Target, a DUF2241 domain-containing protein from Eurotiomycetidae: MASPGENNISILLATMQPSLDPTTYVFLTTKSPLHSLPLSTLQPQLIVQEEEGTTIVTTEALATSHSFNESTFPCKKISLTIHSSLEAVGLIAAITNRLKDHGISTNVISGYFHDHIYVPVARAEDAMRVLEEVAAEARG

Starting nanobody, numbered sequentially along the chain: QVQLQESGGGLVQAGGSLRLSCAVSGITVRDNPLYWYRQAPGKQRELVAIIIPSGLPAYADSAKGRFTISRDNTKNTVYLQMDNLKPEDTAVYYCNAKKGRVHYWGQGTQVTVSS

The predicted pose of the binder on its target:
């Protein structure tokens, strides 16, 4: 992959196609060992082991049904369907700076295939509008 | 196994046109993003044009209005029509396809634009 110069970022922004998942997700933590987690029924989107415990992202409904009452950050997931920050230096920074300029909190996960941006439920439609504006502006 | 083979490069006078082709096998041009890059001597490789699965194209500023990326889904081939060529367009042009995280490159085709 050629390292994109700053000229290349505009092309990548012009062709990004963000996709909003309508499901509400939450962030949890647990001290339970990874092997003891009921993964088939909890259906986590993300598992991160941290020194203080294991972070899990799953649906709000599944968090509740598994008795996780201390969940935080009800959010929506926006996926970048074409390009990845693993390939393009500066792409996610340009996106998150624009979201920051609109006061939208983001949590970014760079997956193997796609980048995923988790934004507060109340800001999800605004976040999509901002991303579509960024793409339209990059097209000229 | 994914393979890309560019063709159509050559020597052309300024103001002229060339059409580059990229024959693709192992993935479909309908379902994956396809790119044209170029690299001039002593410079970094730069993205020139992209076409994404929806058919939407985008171009670097240096290419807008002069270059057109297109594809033929039946022949599994991507094209770059280059019009009004300038000496600064002289470069090796590479076709590139993305599947998942992986980019696949062709060997490149030389385009030389004389003044």
């Amino acid at each position: 992959m050629a390292s994109p110069g700053e000229n290349n970022i505009s092309i990548l922004l012009a062709t990004m196609q963000p996709s909003l998942d309508p499901t509400t997700y939450v962030f949890l933590t647990t001290k339970s060992p990874l092997h003891s987690l009921p993964l088939s029924t909890l259906q986590p989107q993300l598992i991160v082991q941290e020194e203080e415990g294991t972070t899990i992202v799953t649906t709000e409904a599944l968090a509740t049904s598994h008795s996780f009452n201390e969940s935080t950050f009800p959010c929506k997931k926006i996926s970048l369907t074409i390009h990845s920050s693993l390939e393009a230096v500066g792409l996610i920074a340009a996106i998150t700076n624009r979201l920051k300029d609109h006061g939208i909190s983001t949590n970014v996960i760079s997956g193997y295939f796609h980048d995923h941006i988790y934004v507060p439920v109340a800001r999800a439609e605004d976040a999509m509008r901002v991303l579509e504006e960024v793409a339209a502006e990059a097209r000229g | 196994q994914v393979q890309l083979q560019e063709s159509g490069g050559g020597l052309v006078q300024a103001g002229g046109s060339l059409r580059l082709s990229c024959a693709v096998s192992g993935i479909t041009v309908r379902d994956n993003p396809l790119y044209w890059y170029r690299q001039a001597p002593g410079k970094q490789r730069e993205l020139v044009a992209i076409i994404i699965p929806s058919g939407l194209p985008a171009y670097a500023d240096s290419a807008k209005g002069r270059f057109t990326i297109s594809r033929d889904n039946t022949k599994n081939t991507v094209y770059l029509q280059m019009d009004n060529l300038k000496p600064e367009d002289t470069a090796v042009y590479y076709c590139n396809a993305k599947k998942g995280r992986v980019h696949y490159w062709g060997q490149g085709t030389q385009v030389t634009v004389s003044s």

All structures and binding effects here are model predictions, and experiments might show something different.

## Variant 1: P53A/Y59P/G100D

The nanobody's Pro53, Tyr59 and Gly100 only grazed target Ile82, Ile11 and Phe113, respectively. Predicted binding was much weaker, so the starting design remained the running best. The variant could not be placed reliably on the target. Changing two prolines and a glycine may have disturbed the backbone.

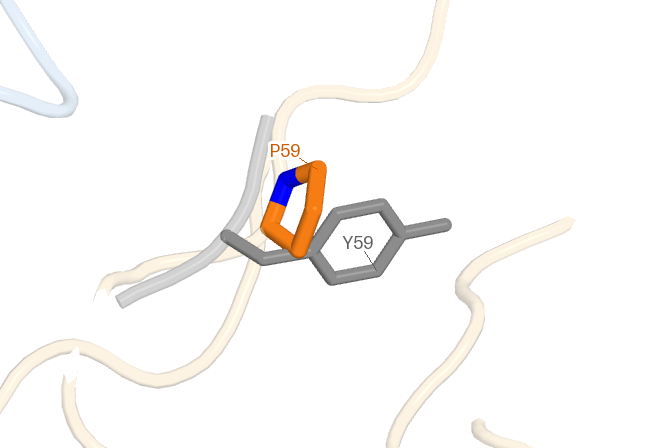
Y59P laid onto the earlier pose, with old side chain gray, new one orange and no target residue (blue in close-ups) near enough to draw. Each close-up shows one of several predicted models, with close polar atoms joined by dashes; the text follows the consensus of the predictions, so the two can differ.

## Variant 2: P57T/K99Y/R101K

Pro57 and Lys99 had no lasting target contacts, while Arg101 in CDR3 lay against target Leu86 and Tyr112. Predicted binding was stronger, making this the running best.

The pose shifted. Tyr99 met target Phe113, and Lys101 hydrogen-bonded to target Ser110 and paired backbones with Tyr112. The nanobody's Tyr35 gained hydrogen bonds to the backbone of target His83 and Ser84, while Thr57 made no contact. Aromatic packing and backbone pairing plausibly anchored CDR3, though no mutation was isolated.

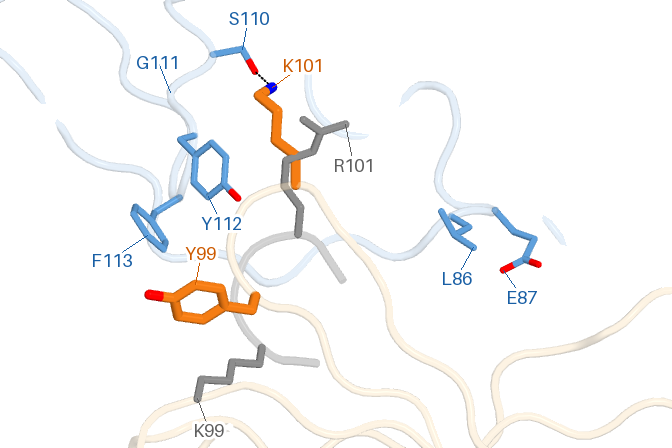
R101K and K99Y with target Leu86, Ser110, Tyr112 and Phe113.

## Variant 3: V102T

Val102 in CDR3 had no steady partner. Predicted binding was essentially unchanged, and the mutation was not kept. The similarly sized threonine found no partner either.

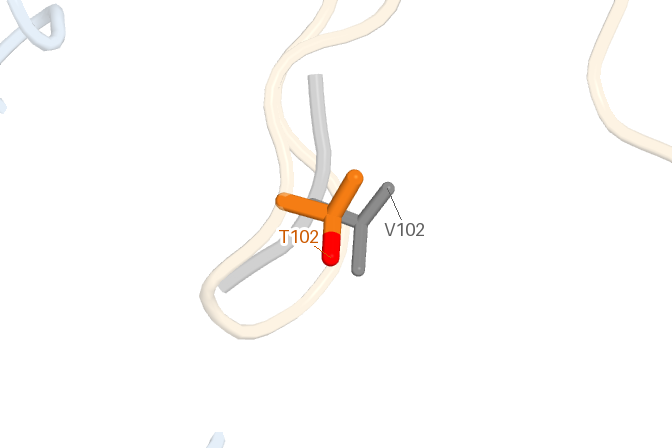
V102T, with no target residue close enough to draw.

## Variant 4: I52F/K98L/Y99A

Ile52 rested on target Thr15 and His83, Lys98 hydrogen-bonded to target Ser84, and Tyr99 touched target Phe113. The variant was dropped, with much weaker predicted binding and no trustworthy pose. Crowding at 52, a lost hydrogen bond and a missing aromatic ring could all have contributed.

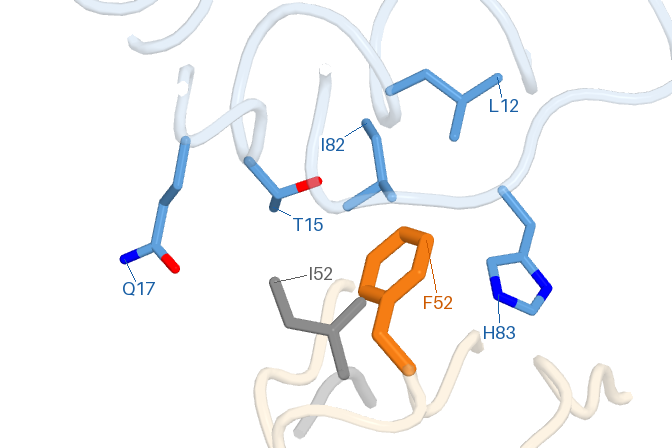
I52F with target Thr15, Gln17 and His83.

## Variant 5: I52V/K98S/V102T

Ile52 and Lys98 had those same contacts, and Val102 had none. Predicted binding came out stronger, and this became the running best.

Val52 kept target Thr15, Ser98 hydrogen-bonded to target His83, and Thr102 now hydrogen-bonded to target Tyr112, although the nanobody's Tyr35 lost its backbone bonds. Since V102T alone had been neutral, the smaller residues at 52 and 98 probably mattered, perhaps by letting the loops settle differently.

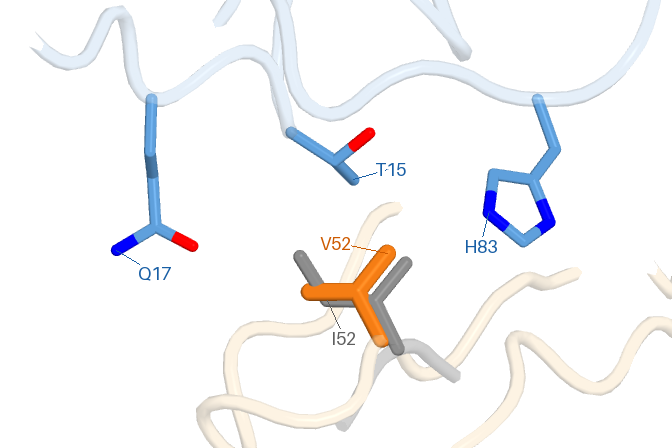
I52V with target Thr15, Gln17 and His83.

## Variant 6: S98L/G100I/T102R

Ser98 and the Gly100 backbone hydrogen-bonded to target His83, and Thr102 to target Tyr112. Predicted binding became much weaker, and the running best stood.

Leu98 lay against target His83 and Ser84, Ile100 met target Tyr112 and Phe113, and Arg102 found no partner. Tyr99 lost target Phe113, and Lys101 lost its backbone pairing, suggesting that the added bulk displaced CDR3.

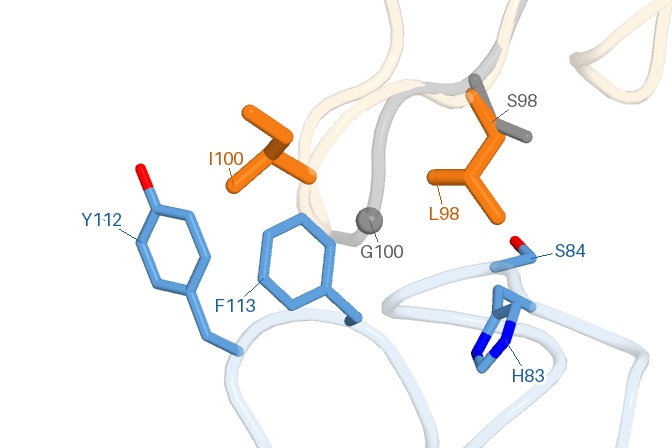
S98L and G100I with target His83, Ser84, Tyr112 and Phe113.

## Variant 7: L34V

Leu34 in CDR1 had no steady contact with the target. This single mutation gave stronger predicted binding and was carried forward.

Val34 made no contact either, but neighboring Tyr35 now packed against target Leu12, and the Lys101 backbone bonded to target Ser85. A salt bridge from the nanobody's Arg45 to target Glu87 disappeared. The benefit was presumably indirect, through repositioning of nearby residues.

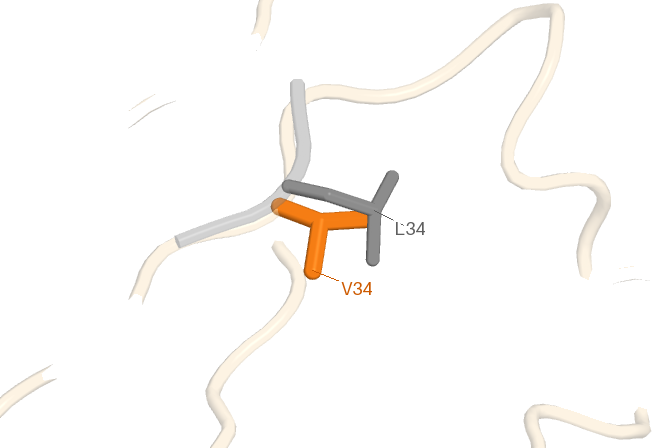
L34V, with no target residue close enough to draw.

## Variant 8: Y35I/S54K/Y59S

Tyr35 touched target Leu12 and was again bonded to the His83 backbone. Ser54 hydrogen-bonded to target Gln17, and Tyr59 skimmed target Ile11. Predicted binding was weaker, so none was kept.

All three replacements made only marginal contact. Isoleucine lacks tyrosine's reach and hydroxyl, and Lys54 did not reproduce serine's bond, so two lost hydrogen bonds are a likely explanation.

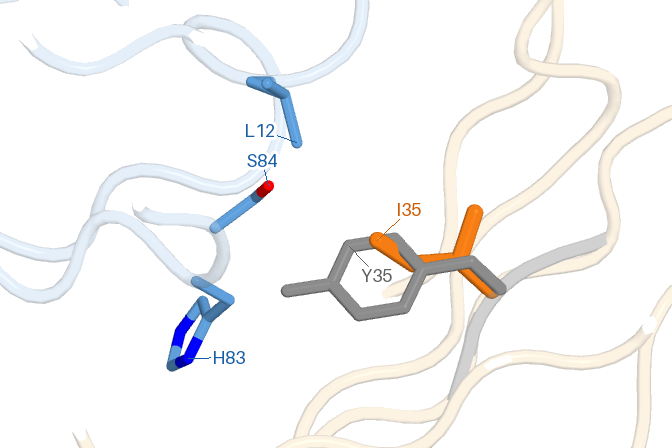
Y35I with target Leu12, His83 and Ser84.

## Variant 9: A58V

Ala58 in CDR2 sat against Ile11 on a target helix. With valine, predicted binding was much weaker, and alanine stayed.

Val58 touched more of the helix, at Ile11, Ala14 and Thr15, but the nanobody's Tyr35, Leu56 and Lys101 lost contacts with target Leu12, Gln17 and Ser85, respectively. The branched side chain probably wedged the surfaces apart.

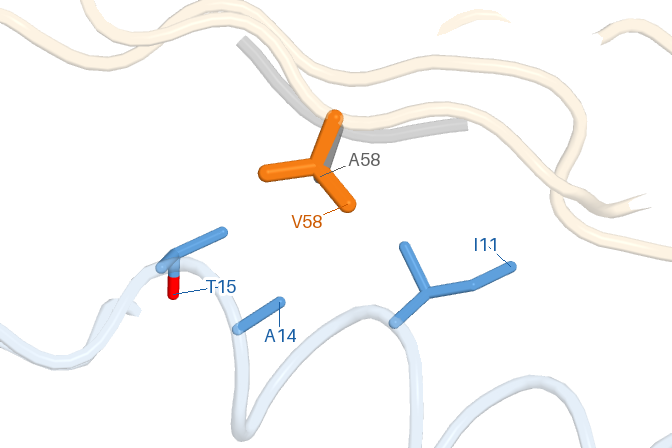
A58V with target Ile11, Ala14 and Thr15.

## Variant 10: P33I/Y35R/L56F

Pro33 had no steady partner, Tyr35 bridged target Leu12 and His83, and Leu56 lay on target Thr15 and Gln17. Much weaker predicted binding left the running best in place. No dependable pose emerged to explain it, though a charged arginine would seem a poor neighbor for target Leu12.

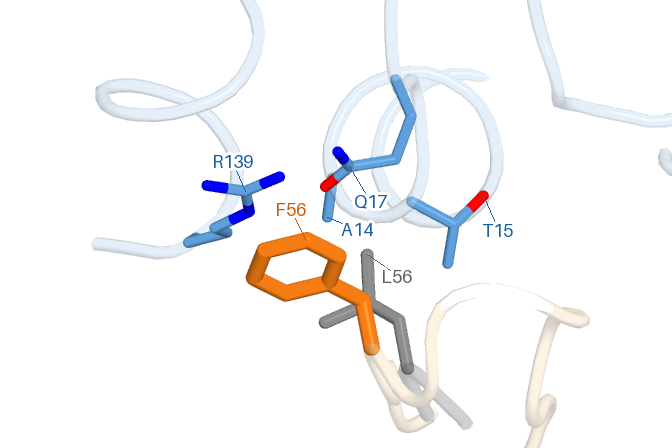
L56F with target Ala14, Thr15, Gln17 and Arg139.

## Variant 11: P33V/A58H/Y59G

Pro33 had no lasting contact, while Ala58 packed against target Ile11 and Tyr59 brushed it. Predicted binding was much weaker, and the variant was set aside.

Val33 reached target Ile82, His58 spread over target Ile11, Ala14 and Arg139, and Gly59 remained marginal. Meanwhile Tyr35, Val52 and Tyr99 lost packing against target Leu12, Thr15 and Tyr112, respectively. Bulk at 58 may again have shifted the fit.

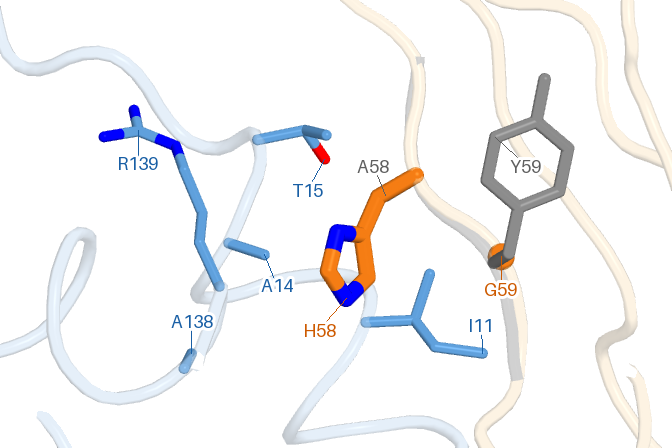
A58H and Y59G with target Ile11, Ala14, Thr15 and Arg139.

## Variant 12: S54D/L56F/A58G

Ser54 bonded to target Gln17, Leu56 covered target Thr15 and Gln17, and Ala58 touched target Ile11. The running best stayed, as predicted binding was much weaker.

Asp54 lost the hydrogen bond, Phe56 traded target Gln17 for Arg139, and Gly58 scarcely reached the helix. Framework Leu47 also lost its backbone bond to target Asn8. Together these suggest a loosened grip along the helix.

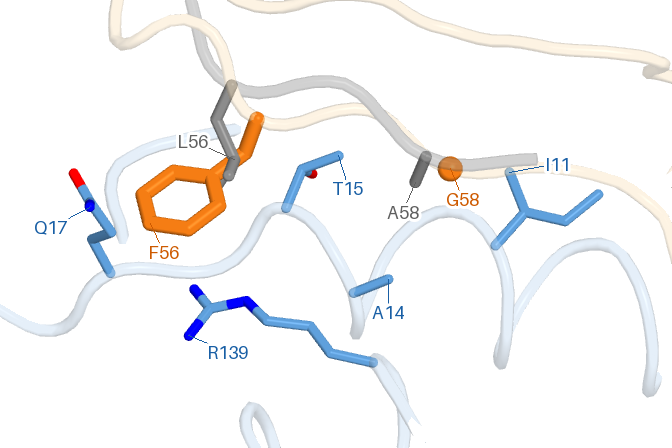
L56F and A58G with target Ile11, Thr15, Gln17 and Arg139.

## Variant 13: D31T/V52I/S98Q

Asp31 had no steady partner, Val52 rested on target Thr15, and Ser98 by now only brushed target His83. Predicted binding was weaker, and the mutations were discarded.

Their own contacts hardly changed, but Tyr35 lost target Leu12. Enlarging 52 and 98 may have nudged the pose, though the contacts explain little.

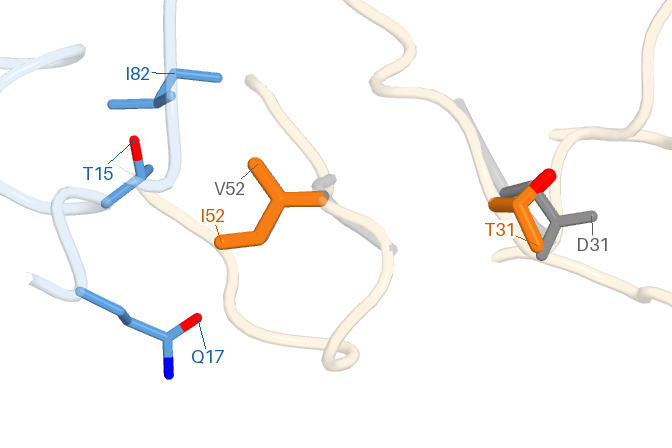
V52I and D31T with target Thr15, Gln17 and Ile82.

## Variant 14: Y35T/V52I/G100T

Tyr35 engaged target Leu12 and His83, Val52 touched target Thr15, and Gly100 lightly met target His83, Tyr112 and Phe113. This variant had much weaker predicted binding and was not kept.

Thr35 lost contact, and Ile52 stayed on target Thr15. Thr100 packed against target Tyr112 and Phe113 while Tyr99 lost both, so a side chain at 100 may compete for that aromatic surface.

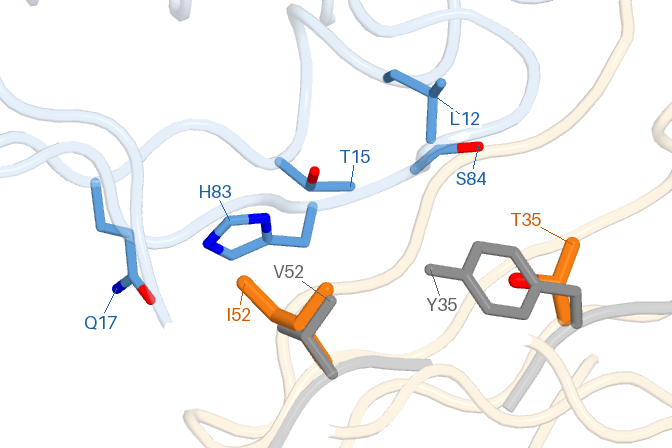
V52I and Y35T with target Leu12, Thr15, His83 and Ser84.

## Variant 15: S98L

Ser98 made only glancing contact with target His83. Leucine alone made predicted binding much weaker, so serine was retained.

Leu98 gained little, while Tyr35, Tyr99 and Lys101 lost contacts with target Leu12, Tyr112 and Ser85, respectively. Lysine had been workable here earlier, so leucine's branched, nonpolar shape may matter more than length. It could also have contributed in variants 4 and 6.

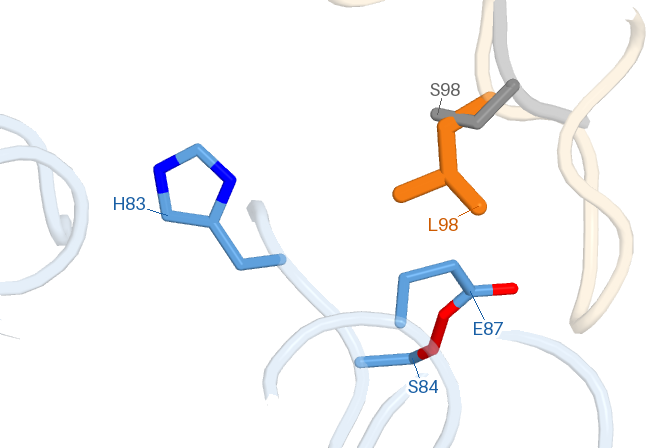
S98L with target His83, Ser84 and Glu87.

## Variant 16: P33L/I50V/G100T

Pro33 had no steady contact, Ile50 packed against target Thr15, and Gly100 skimmed target His83, Tyr112 and Phe113. Predicted binding was much weaker, leaving the running best unchanged. Without a credible pose, the cause remained unclear.

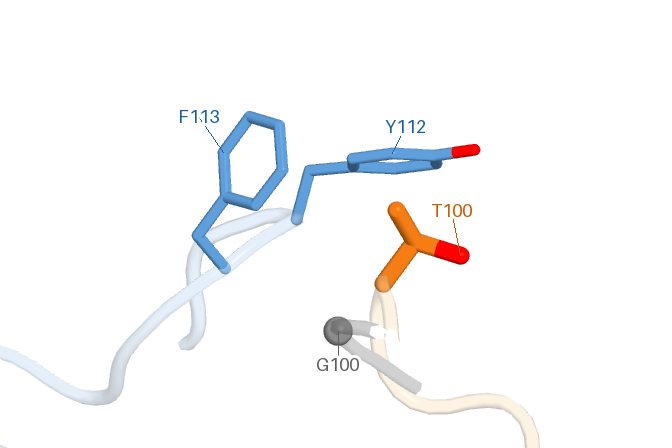
G100T with target Tyr112 and Phe113.

## What the predictions favor

The best design was variant 7, carrying L34V/I52V/P57T/K98S/K99Y/R101K/V102T. Its predicted binding was much stronger than the starting design's, with moderate confidence in the modelled interface.

Final sequence: QVQLQESGGGLVQAGGSLRLSCAVSGITVRDNPVYWYRQAPGKQRELVAIIVPSGLTAYADSAKGRFTISRDNTKNTVYLQMDNLKPEDTAVYYCNASYGKTHYWGQGTQVTVSS

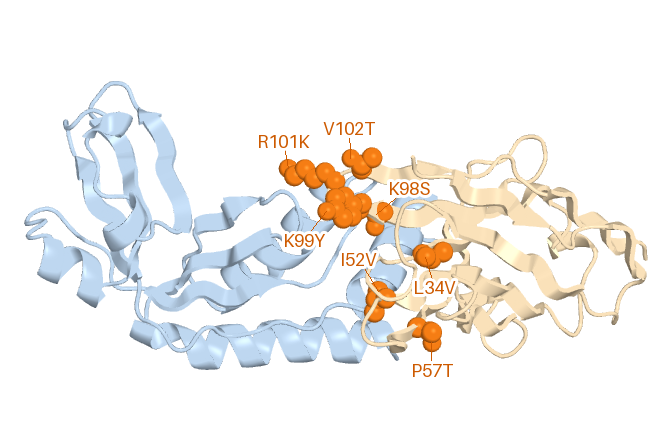
The final complex, with target pale blue, nanobody pale orange and side chains that differ from the start as orange spheres.

Along the target's Asn8 to Gln17 stretch, the predictions favor aliphatic side chains at nanobody positions 47, 50, 52 and 56, a small alanine at 58, and Ser54 bonding to target Gln17. Tyr35 links target Leu12 to the His83 backbone, apparently helped by valine at 34.

At the target's loops, they favor Tyr99 against Tyr112 and Phe113, with Lys101 and Thr102 supplying hydrogen bonds around target Ser110 and Tyr112. The nanobody's His103 and Trp105 cover target Leu86, and small residues suit positions 98 and 100.

The clearest things to avoid are valine at 58 and leucine at 98, each costly alone. Replacing Pro33, Tyr35 or Gly100 also accompanied weaker predicted binding every time, though always alongside other mutations. Extra contact at one position was a poor trade when established contacts elsewhere were lost.